Editing a minibinder against AvrB4-1

The target is the Pseudomonas type III effector AvrB4-1: MGCISSKPQVMSPSSHYSSPDAEPATARTSHRRSARYGELSGPPAQTGLTYYQQSLIGVARWPDPQYNQDHLPHQMEYGRSFFDASRHAGAGIASGQVQAFSQLWALAQRWRSEAAGGDYKTFGEESERYPTYNHNPTTPLANQYAYILDRYRNRKDGEFCEDVEGVPMHEFPLRDNINGKRITLSTVVVSADPDANRYDSRYSAIRHLEAGEPFYIRHTFSADVPEVLAHVEELYNQALDASVSDSQALSILGEIHWWVANAMPDHRGSAAKTEFSVRAIAMARGMELPPMRHGKVADLEAMTTSREAFVRDYNNFFDR

The starting design is a 64-residue minibinder: MVTYEELKRAIDKSPHYDLLEEEEIEYNGKPSTLFTLRGKIRPDMEIYIPISDDESDPEIIFDR

Predicted complex (target, then binder):
């Protein structure tokens, strides 16, 4: 990779050390002048996206608007940085500077770490989960994620289990196959009692600390992540095959998005790096994807929807 | 409205989380304290709560 020498920006856990930028789930824009791009061939092609549309690239717009920050200047700057950086990565793919998905993922990692600023060192750089970590990370279904709970409230087709306190729960695992091997990916875990599957929209940090969160997504077992990413390398090559139509490529991009989101290779930043990678591959084909529709949070859709259903609907994620 | 002291007290009393780290950061352009917490029951669950003087209800950041 012909990138510029990295400048250390390290903060724990979500901080970057060299810049006093705050970095929530949406990263602040990088402001380092020597951004790697003096290092890539050629500027990106002209864009058909308006300045406003560019500001929405990679910016989460949750179904519950109280969690949306897409109107804030630093979020708009992040969106434009995301837009610019993913286009440059796409040019690197088209020129042959980026040849494998693993190289694209490393480039996404460097961008995401830089975008996190000095106070969020662990985004993309120190957040990788490794196959020797014998665990399943979890994401609570609270706050901006609570809408996922509503989708499962009345479902009766869950697999029964009990939590550590003996409370009846339902599990809804996503399962699929790689090379004939059955693999369990993300699992939604909710109460077996439909009336208990609710979240008060006034739920606060104080209430969460007092009550905990019994409902969550259990992510793919860390030891299985490398096999998923190896499968993604095959899809990457297929998406860039010159004989594949743009419609077929979009379906393959949906496959990549689904598999990488479910792999969740990093504890922090996987959603951003996944969308970055998909947009870079699309751009390498000359396909300019608009912002995601309001209320479409693609990685959560991937973690809660079968691969076939997700891919079938993937074109509809974009605000055309 | 939640102050630093109220949040710190709630963290200290929480039956669900342990405090791993407390550090000064900049969050959304404001000087803030970031609390990194680990689940007592699910120790692979981590959450992050930044708080500044201007926050009336600090957000919880979940990793994914």
């Amino acid at each position: 990779m012909g990138c510029i020498s990295s400048k250390p920006q390290v903060m724990s856990p979500s901080s970057h050390y060299s810049s006093p930028d705050a970095e929530p789930a949406t990263a602040r824009t990088s402001h380092r002048r020597s951004a790697r791009y003096g290092e890539l061939s050629g500027p990106p092609a002209q864009t058909g996206l308006t300045y406003y549309q560019q500001s929405l690239i990679g910016v989460a717009r949750w179904p519950d608007p109280q969690y949306n920050q897409d109107h804030l200047p630093h979020q708009m700057e992040y969106g434009r940085s995301f837009f610019d950086a993913s286009r440059h990565a796409g040019a690197g793919i088209a020129s042959g500077q980026v040849q494998a998905f693993s190289q694209l993922w490393a480039l996404a990692q460097r961008w995401r770490s830089e975008a996190a600023g000095g106070d969020y060192k662990t985004f993309g750089e120190e957040s990788e989960r490794y196959p020797t970590y014998n665990h399943n990370p979890t994401t609570p279904l609270a706050n901006q994620y609570a809408y996922i709970l509503d989708r499962y409230r009345n479902r009766k087709d869950g697999e029964f289990c009990e939590d550590v306190e003996g409370v009846p729960m339902h599990e809804f695992p996503l399962r699929d196959n790689i090379n004939g091997k059955r693999i369990t990916l993300s699992t939604v875990v909710v109460s077996a009692d439909p009336d208990a599957n609710r979240y008060d929209s006034r739920y606060s940090a104080i209430r969460h600390l007092e009550a905990g969160e019994p409902f969550y997504i259990r992510h793919t077992f860390s030891a299985d992540v490398p096999e998923v990413l190896a499968h993604v390398e095959e899809l990457y090559n297929q998406a860039l095959d010159a004989s594949v139509s743009d419609s077929q490529a979009l379906s393959i991009l949906g496959e990549i998005h689904w598999w990488v989101a479910n792999a969740m290779p990093d504890h922090r930043g996987s959603a951003a790096k996944t969308e970055f990678s998909v947009r870079a591959i699309a751009m390498a084909r000359g396909m300019e994807l608009p912002p995601m529709r309001h209320g479409k949070v693609a990685d959560l859709e991937a973690m809660t929807t079968s691969r076939e259903a997700f891919v079938r609907d993937y074109n509809n994620f974009f605000d055309r | 409205m939640v102050t630093y002291e109220e949040l710190k007290r709630a963290i200290d009393k929480s039956p669900h989380y342990d405090l791993l780290e407390e550090e000064e950061i900049e969050y959304n352009g404001k000087p803030s304290t970031l609390f990194t917490l680990r689940g007592k029951i699910r120790p692979d669950m981590e959450i992050y709560i930044p708080i500044s003087d201007d926050e009336s209800d600090p957000e919880i950041i979940f990793d994914r």

The site centers on a target helix running from Ala205 to Ala211, the loop just after it, and neighboring stretches around Pro140 and Val164. Binder residues Ile11, Tyr17, Ile49 and Ile60 lie against the helix, while the binder's loops and tail reach to either side.

All structures and outcomes here are computed, with each edit's effect inferred from how a model rates the predicted interface. Each round edits the template, meaning the best design so far, and is compared with it.

Round one makes the edit Glu21→Leu, and predicted affinity stays about the same. Neither side chain holds a steady contact with the target from this position on the binder's first strand, so the added hydrophobic surface seems to have nothing to bury against. The starting design remains the template.

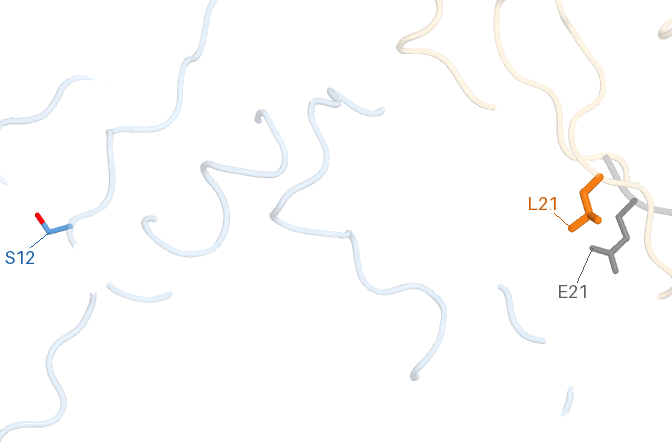
Glu21→Leu near target Ser12, with the old side chain gray, the new one orange and the target blue. Each close-up shows one of several predicted models, with close polar atoms joined by dashes; the text counts only contacts that most of the models share.

Round two, His16→Tyr, also comes out level in silico. In this binder loop, histidine hydrogen-bonds to the target backbone from Glu210 to Gly212. Tyrosine packs along that stretch, touches target Glu165 and hydrogen-bonds to target Asp163 instead. The pose shifts, however, and the binder's tail loses backbone hydrogen bonds to target Thr139 and His267, which may cancel any gain. Histidine stays.

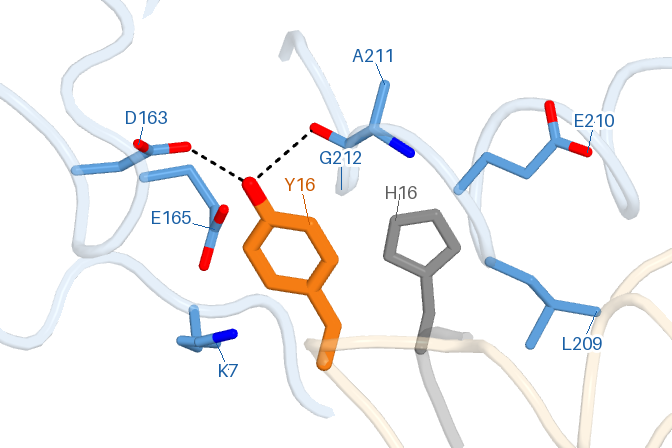
His16→Tyr with target Asp163, Glu165 and Glu210 to Gly212.

In round three, Tyr27→Glu makes no real difference to predicted binding. The tyrosine, on the binder's first strand, rests against target Tyr120, while glutamate finds no steady partner. That aromatic contact looks dispensable, though the template keeps it.

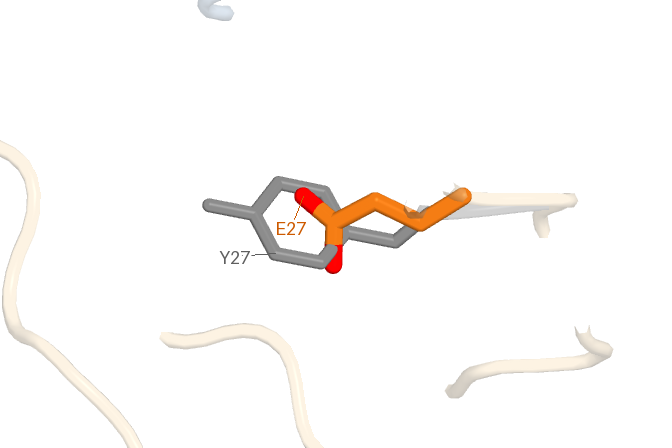
Tyr27→Glu, with the old binder laid onto the new pose and no target residue close enough to draw.

Round four puts the opposite charge there with Tyr27→Lys, and predicted affinity again holds steady. Lysine lies against target Asp119 and Tyr120, but reaching an acidic neighbor brings no net benefit, and the edit is set aside.

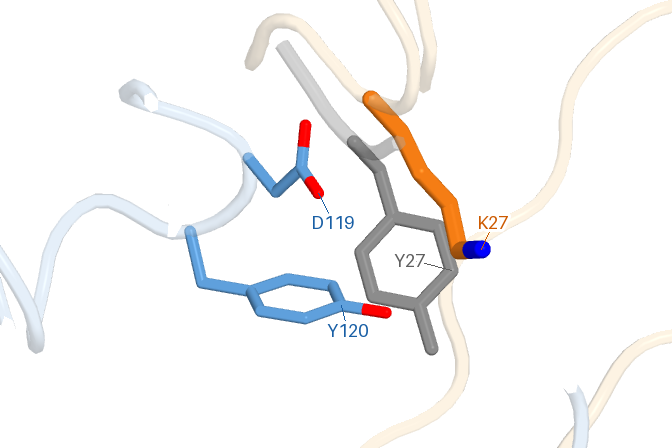
Tyr27→Lys beside target Asp119 and Tyr120, with the old binder laid onto the new pose.

Tyr17→Ser, in round five, is predicted to diminish binding. This strand tyrosine hydrogen-bonds to target His208 and covers both His208 and Leu209. With serine, the model cannot place the binder reliably. Serine keeps a hydroxyl but lacks the ring's reach and surface, which probably explains the loss. Tyr17 stays.

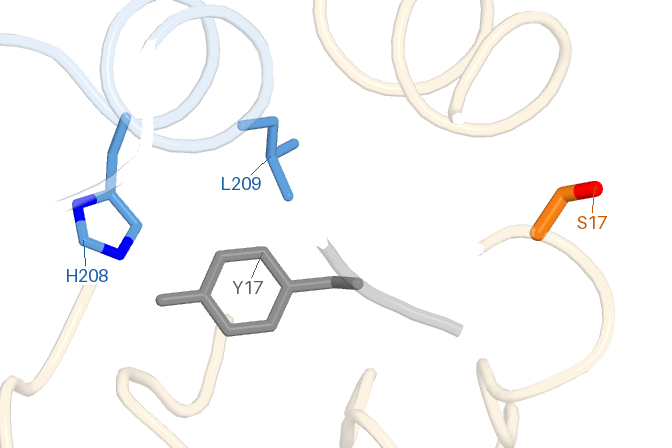
Tyr17→Ser at target His208 and Leu209, with the variant laid onto the earlier pose.

Round six tries Tyr27→Phe, which performs much like the template in silico. The ring still meets target Tyr120 without its hydroxyl. With acidic, basic and aromatic replacements all neutral, position 27 appears to contribute little, and the template is unchanged.

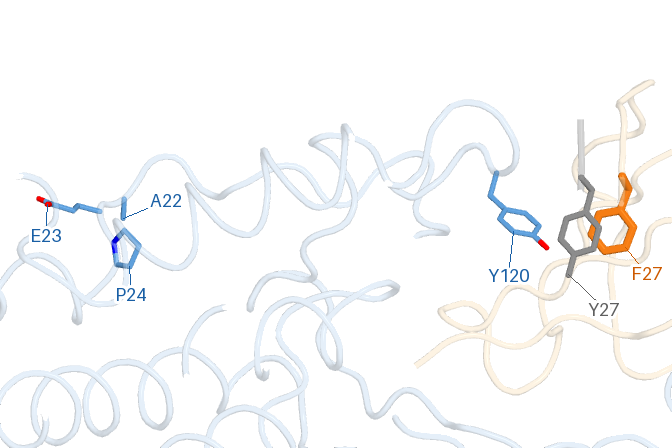
Tyr27→Phe with target Tyr120 and Ala22 to Pro24.

Round seven's edit, Phe62→Tyr, is predicted to boost binding. Near the binder's C-terminus, phenylalanine sits against target Pro140, Ala142, Tyr145 and His208. Tyrosine keeps Pro140 and Ala142, leaves the others, and hydrogen-bonds to target Glu213. A ring with a polar tip plausibly suits a nonpolar patch bordered by a carboxylate. The pose shifts and the tail loses its backbone bonds to target Thr139 and His267, yet this variant becomes the template.

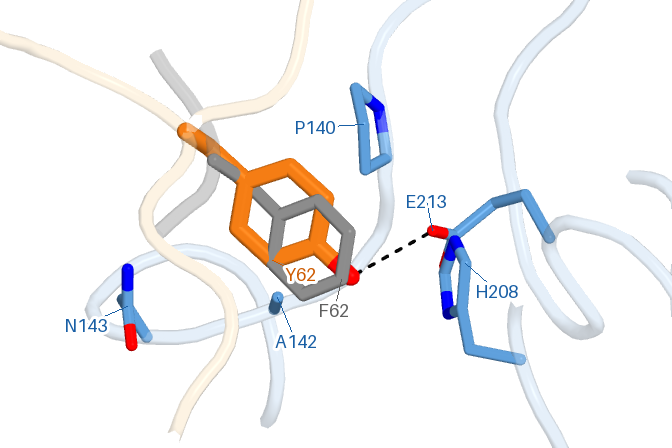
Phe62→Tyr among target Pro140, Ala142, His208 and Glu213, with the old binder laid onto the new pose.

With Asp63→Gly in round eight, predicted affinity is lower. Both residues only graze target Arg268, so the contacts do not explain the drop. Glycine may loosen the backbone beside binder Tyr62. Aspartate is retained.

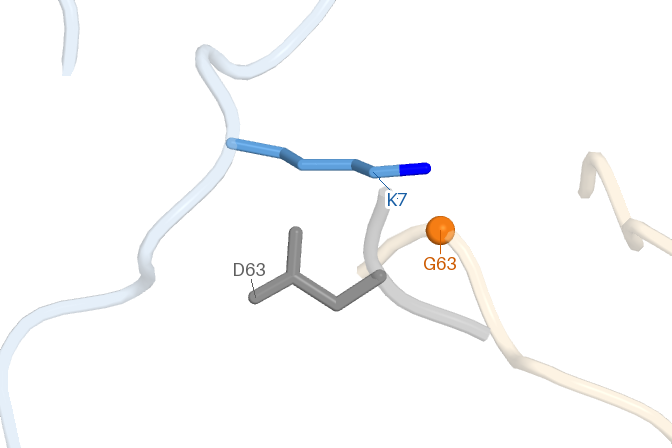
Asp63→Gly near target Lys7, with the old binder laid onto the new pose.

Round nine, Pro58→Glu, underperforms in silico. This loop proline just brushes target Ala205, whereas glutamate packs against it and hydrogen-bonds to its backbone. Other contacts appear as the pose shifts, but binder Tyr62 loses its hydrogen bond to target Glu213. Proline's rigidity may matter more than the added contacts, and it stays.

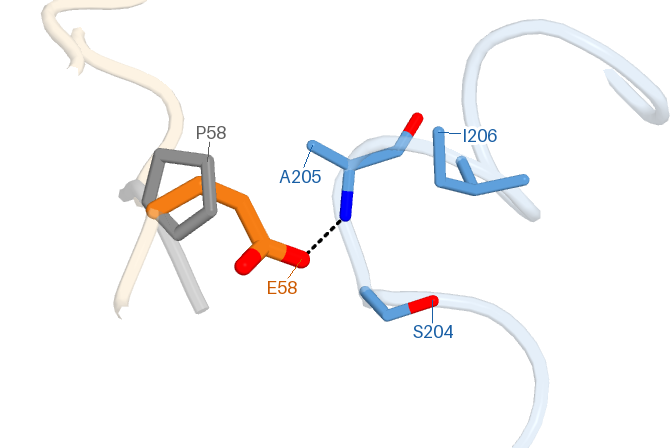
Pro58→Glu beside target Ser204 to Ile206, with the old binder laid onto the new pose.

Next door, round ten's Asp57→Leu is predicted to diminish binding. Aspartate makes only glancing contact with target Ser201, and leucine has no steady partner. So small a change in contacts explains little, though an exposed loop may simply prefer a polar residue. The edit is dropped.

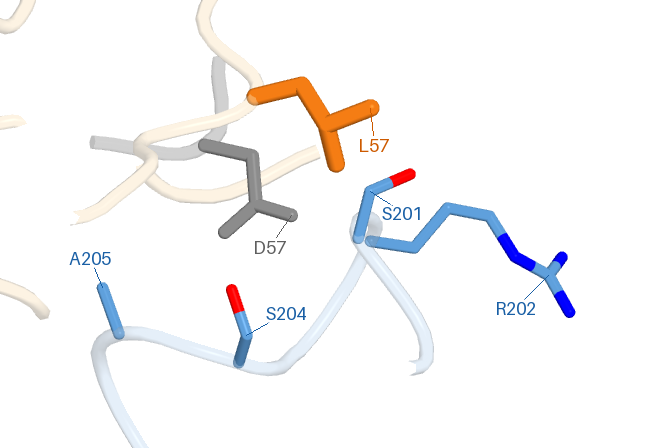
Asp57→Leu near target Ser201, Arg202, Ser204 and Ala205.

Round eleven returns to His16→Tyr, and on this template predicted affinity is higher. Histidine here touches target Glu165, Ala211 and Gly212 and bonds to the backbone of Glu210. Tyrosine packs against all of these and extends to target Asp163, again forming a hydrogen bond. Unlike in round two, the pose holds, and the tail bonds lost then are already gone, so the longer reach may now come without a cost. Tyr16 joins Tyr62 in the template.

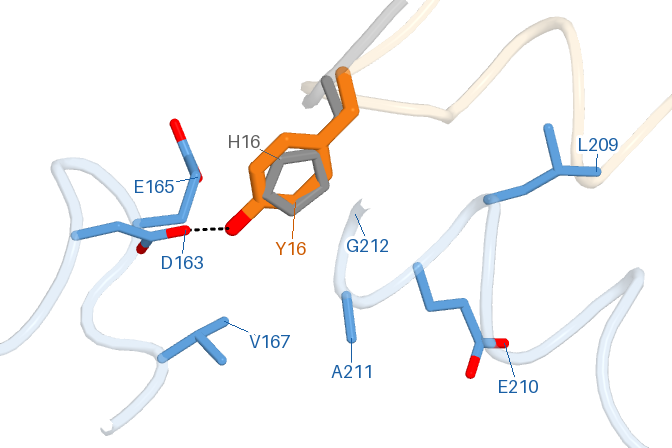
His16→Tyr with target Asp163, Glu165, Val167 and Glu210 to Gly212.

Ile60→Met, in round twelve, underperforms badly in silico. From its binder loop, isoleucine fits against target Ala205 and His208, while methionine yields no trustworthy arrangement of the complex. Both are hydrophobic, which suggests that isoleucine's compact, branched shape is what counts. It remains in place.

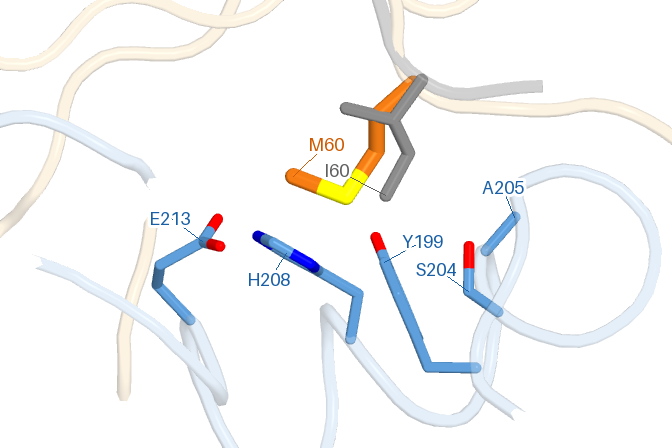
Ile60→Met near target Ala205, His208 and Glu213, with the variant laid onto the earlier pose.

In round thirteen, Pro58→Lys makes predicted affinity much lower. Proline now rests on target Ala205, and with lysine the binder's position becomes uncertain. Since both charges fare poorly here, the likelier cause is losing a small, rigid residue next to the target helix. Proline stays.

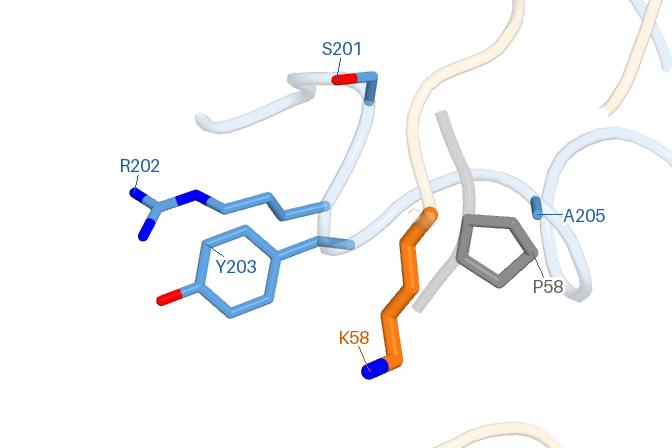
Pro58→Lys near target Ser201 to Tyr203 and Ala205, with the variant laid onto the earlier pose.

Round fourteen, Arg42→Gln, outperforms the template in silico. This loop arginine lies against target Thr138 and Tyr216 and hydrogen-bonds to the latter. Glutamine keeps the packing without that bond, in a shifted pose. The contacts offer no clear reason for the gain, although a shorter, neutral side chain may be easier to accommodate where arginine has no salt bridge. Gln42 is carried forward.

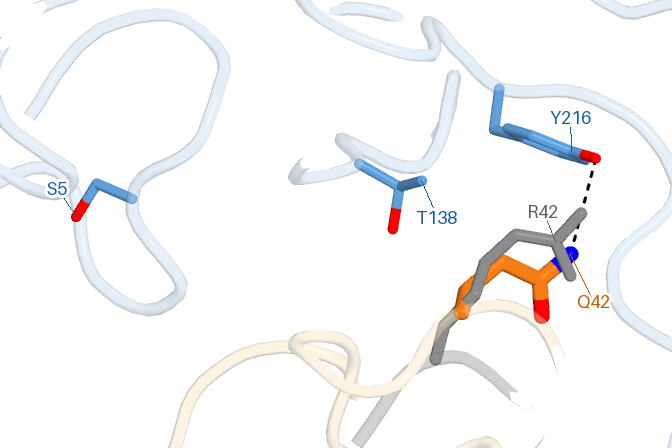
Arg42→Gln with target Ser5, Thr138 and Tyr216.

For Ile41→Gly in round fifteen, predicted affinity is lower. Isoleucine packs against target Val164, and glycine trades that for a backbone hydrogen bond to target Tyr216. As the pose shifts, binder Tyr17 loses its hold on target His208. The isoleucine probably acts as a hydrophobic brace for the wider interface, and it is kept.

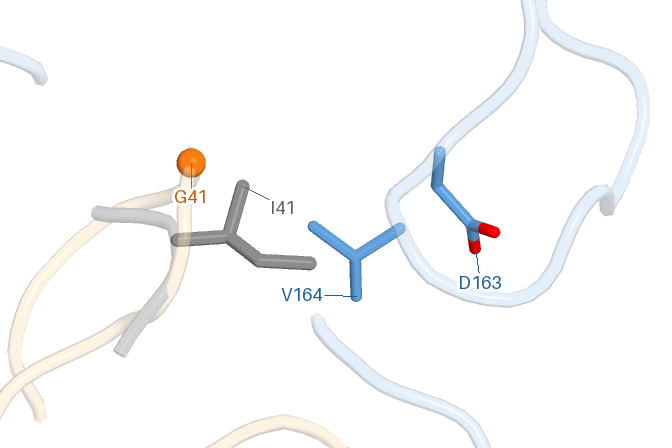
Ile41→Gly beside target Asp163 and Val164.

The best design overall carries His16→Tyr, Arg42→Gln and Phe62→Tyr. It has a confidently modelled interface and far outperforms the starting design in silico. Its sequence is: MVTYEELKRAIDKSPYYDLLEEEEIEYNGKPSTLFTLRGKIQPDMEIYIPISDDESDPEIIYDR

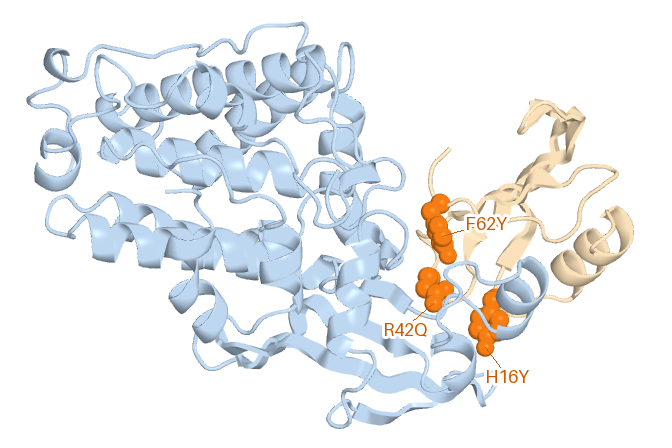
The final complex, with the target pale blue, the binder pale orange and the side chains that differ from the start as orange spheres.

The predictions favor a binder that covers target Ala205, His208 and Leu209 with well-fitted side chains: a large, hydrogen-bonding ring at binder position 17, a branched isoleucine at 60 and a rigid proline at 58. Around that core, they favor tyrosine at 62 reaching target Glu213 and, with that in place, tyrosine at 16 reaching target Asp163. Binder Ile41 suits target Val164, and neutral glutamine at 42 is preferred to arginine beside target Thr138 and Tyr216.

The edits tried at binder positions 21 and 27 make little difference. The predictions argue against shrinking Tyr17 or Ile41, putting long, flexible side chains at 58 or 60, and replacing Asp57 with leucine or Asp63 with glycine, even where an edit adds a hydrogen bond.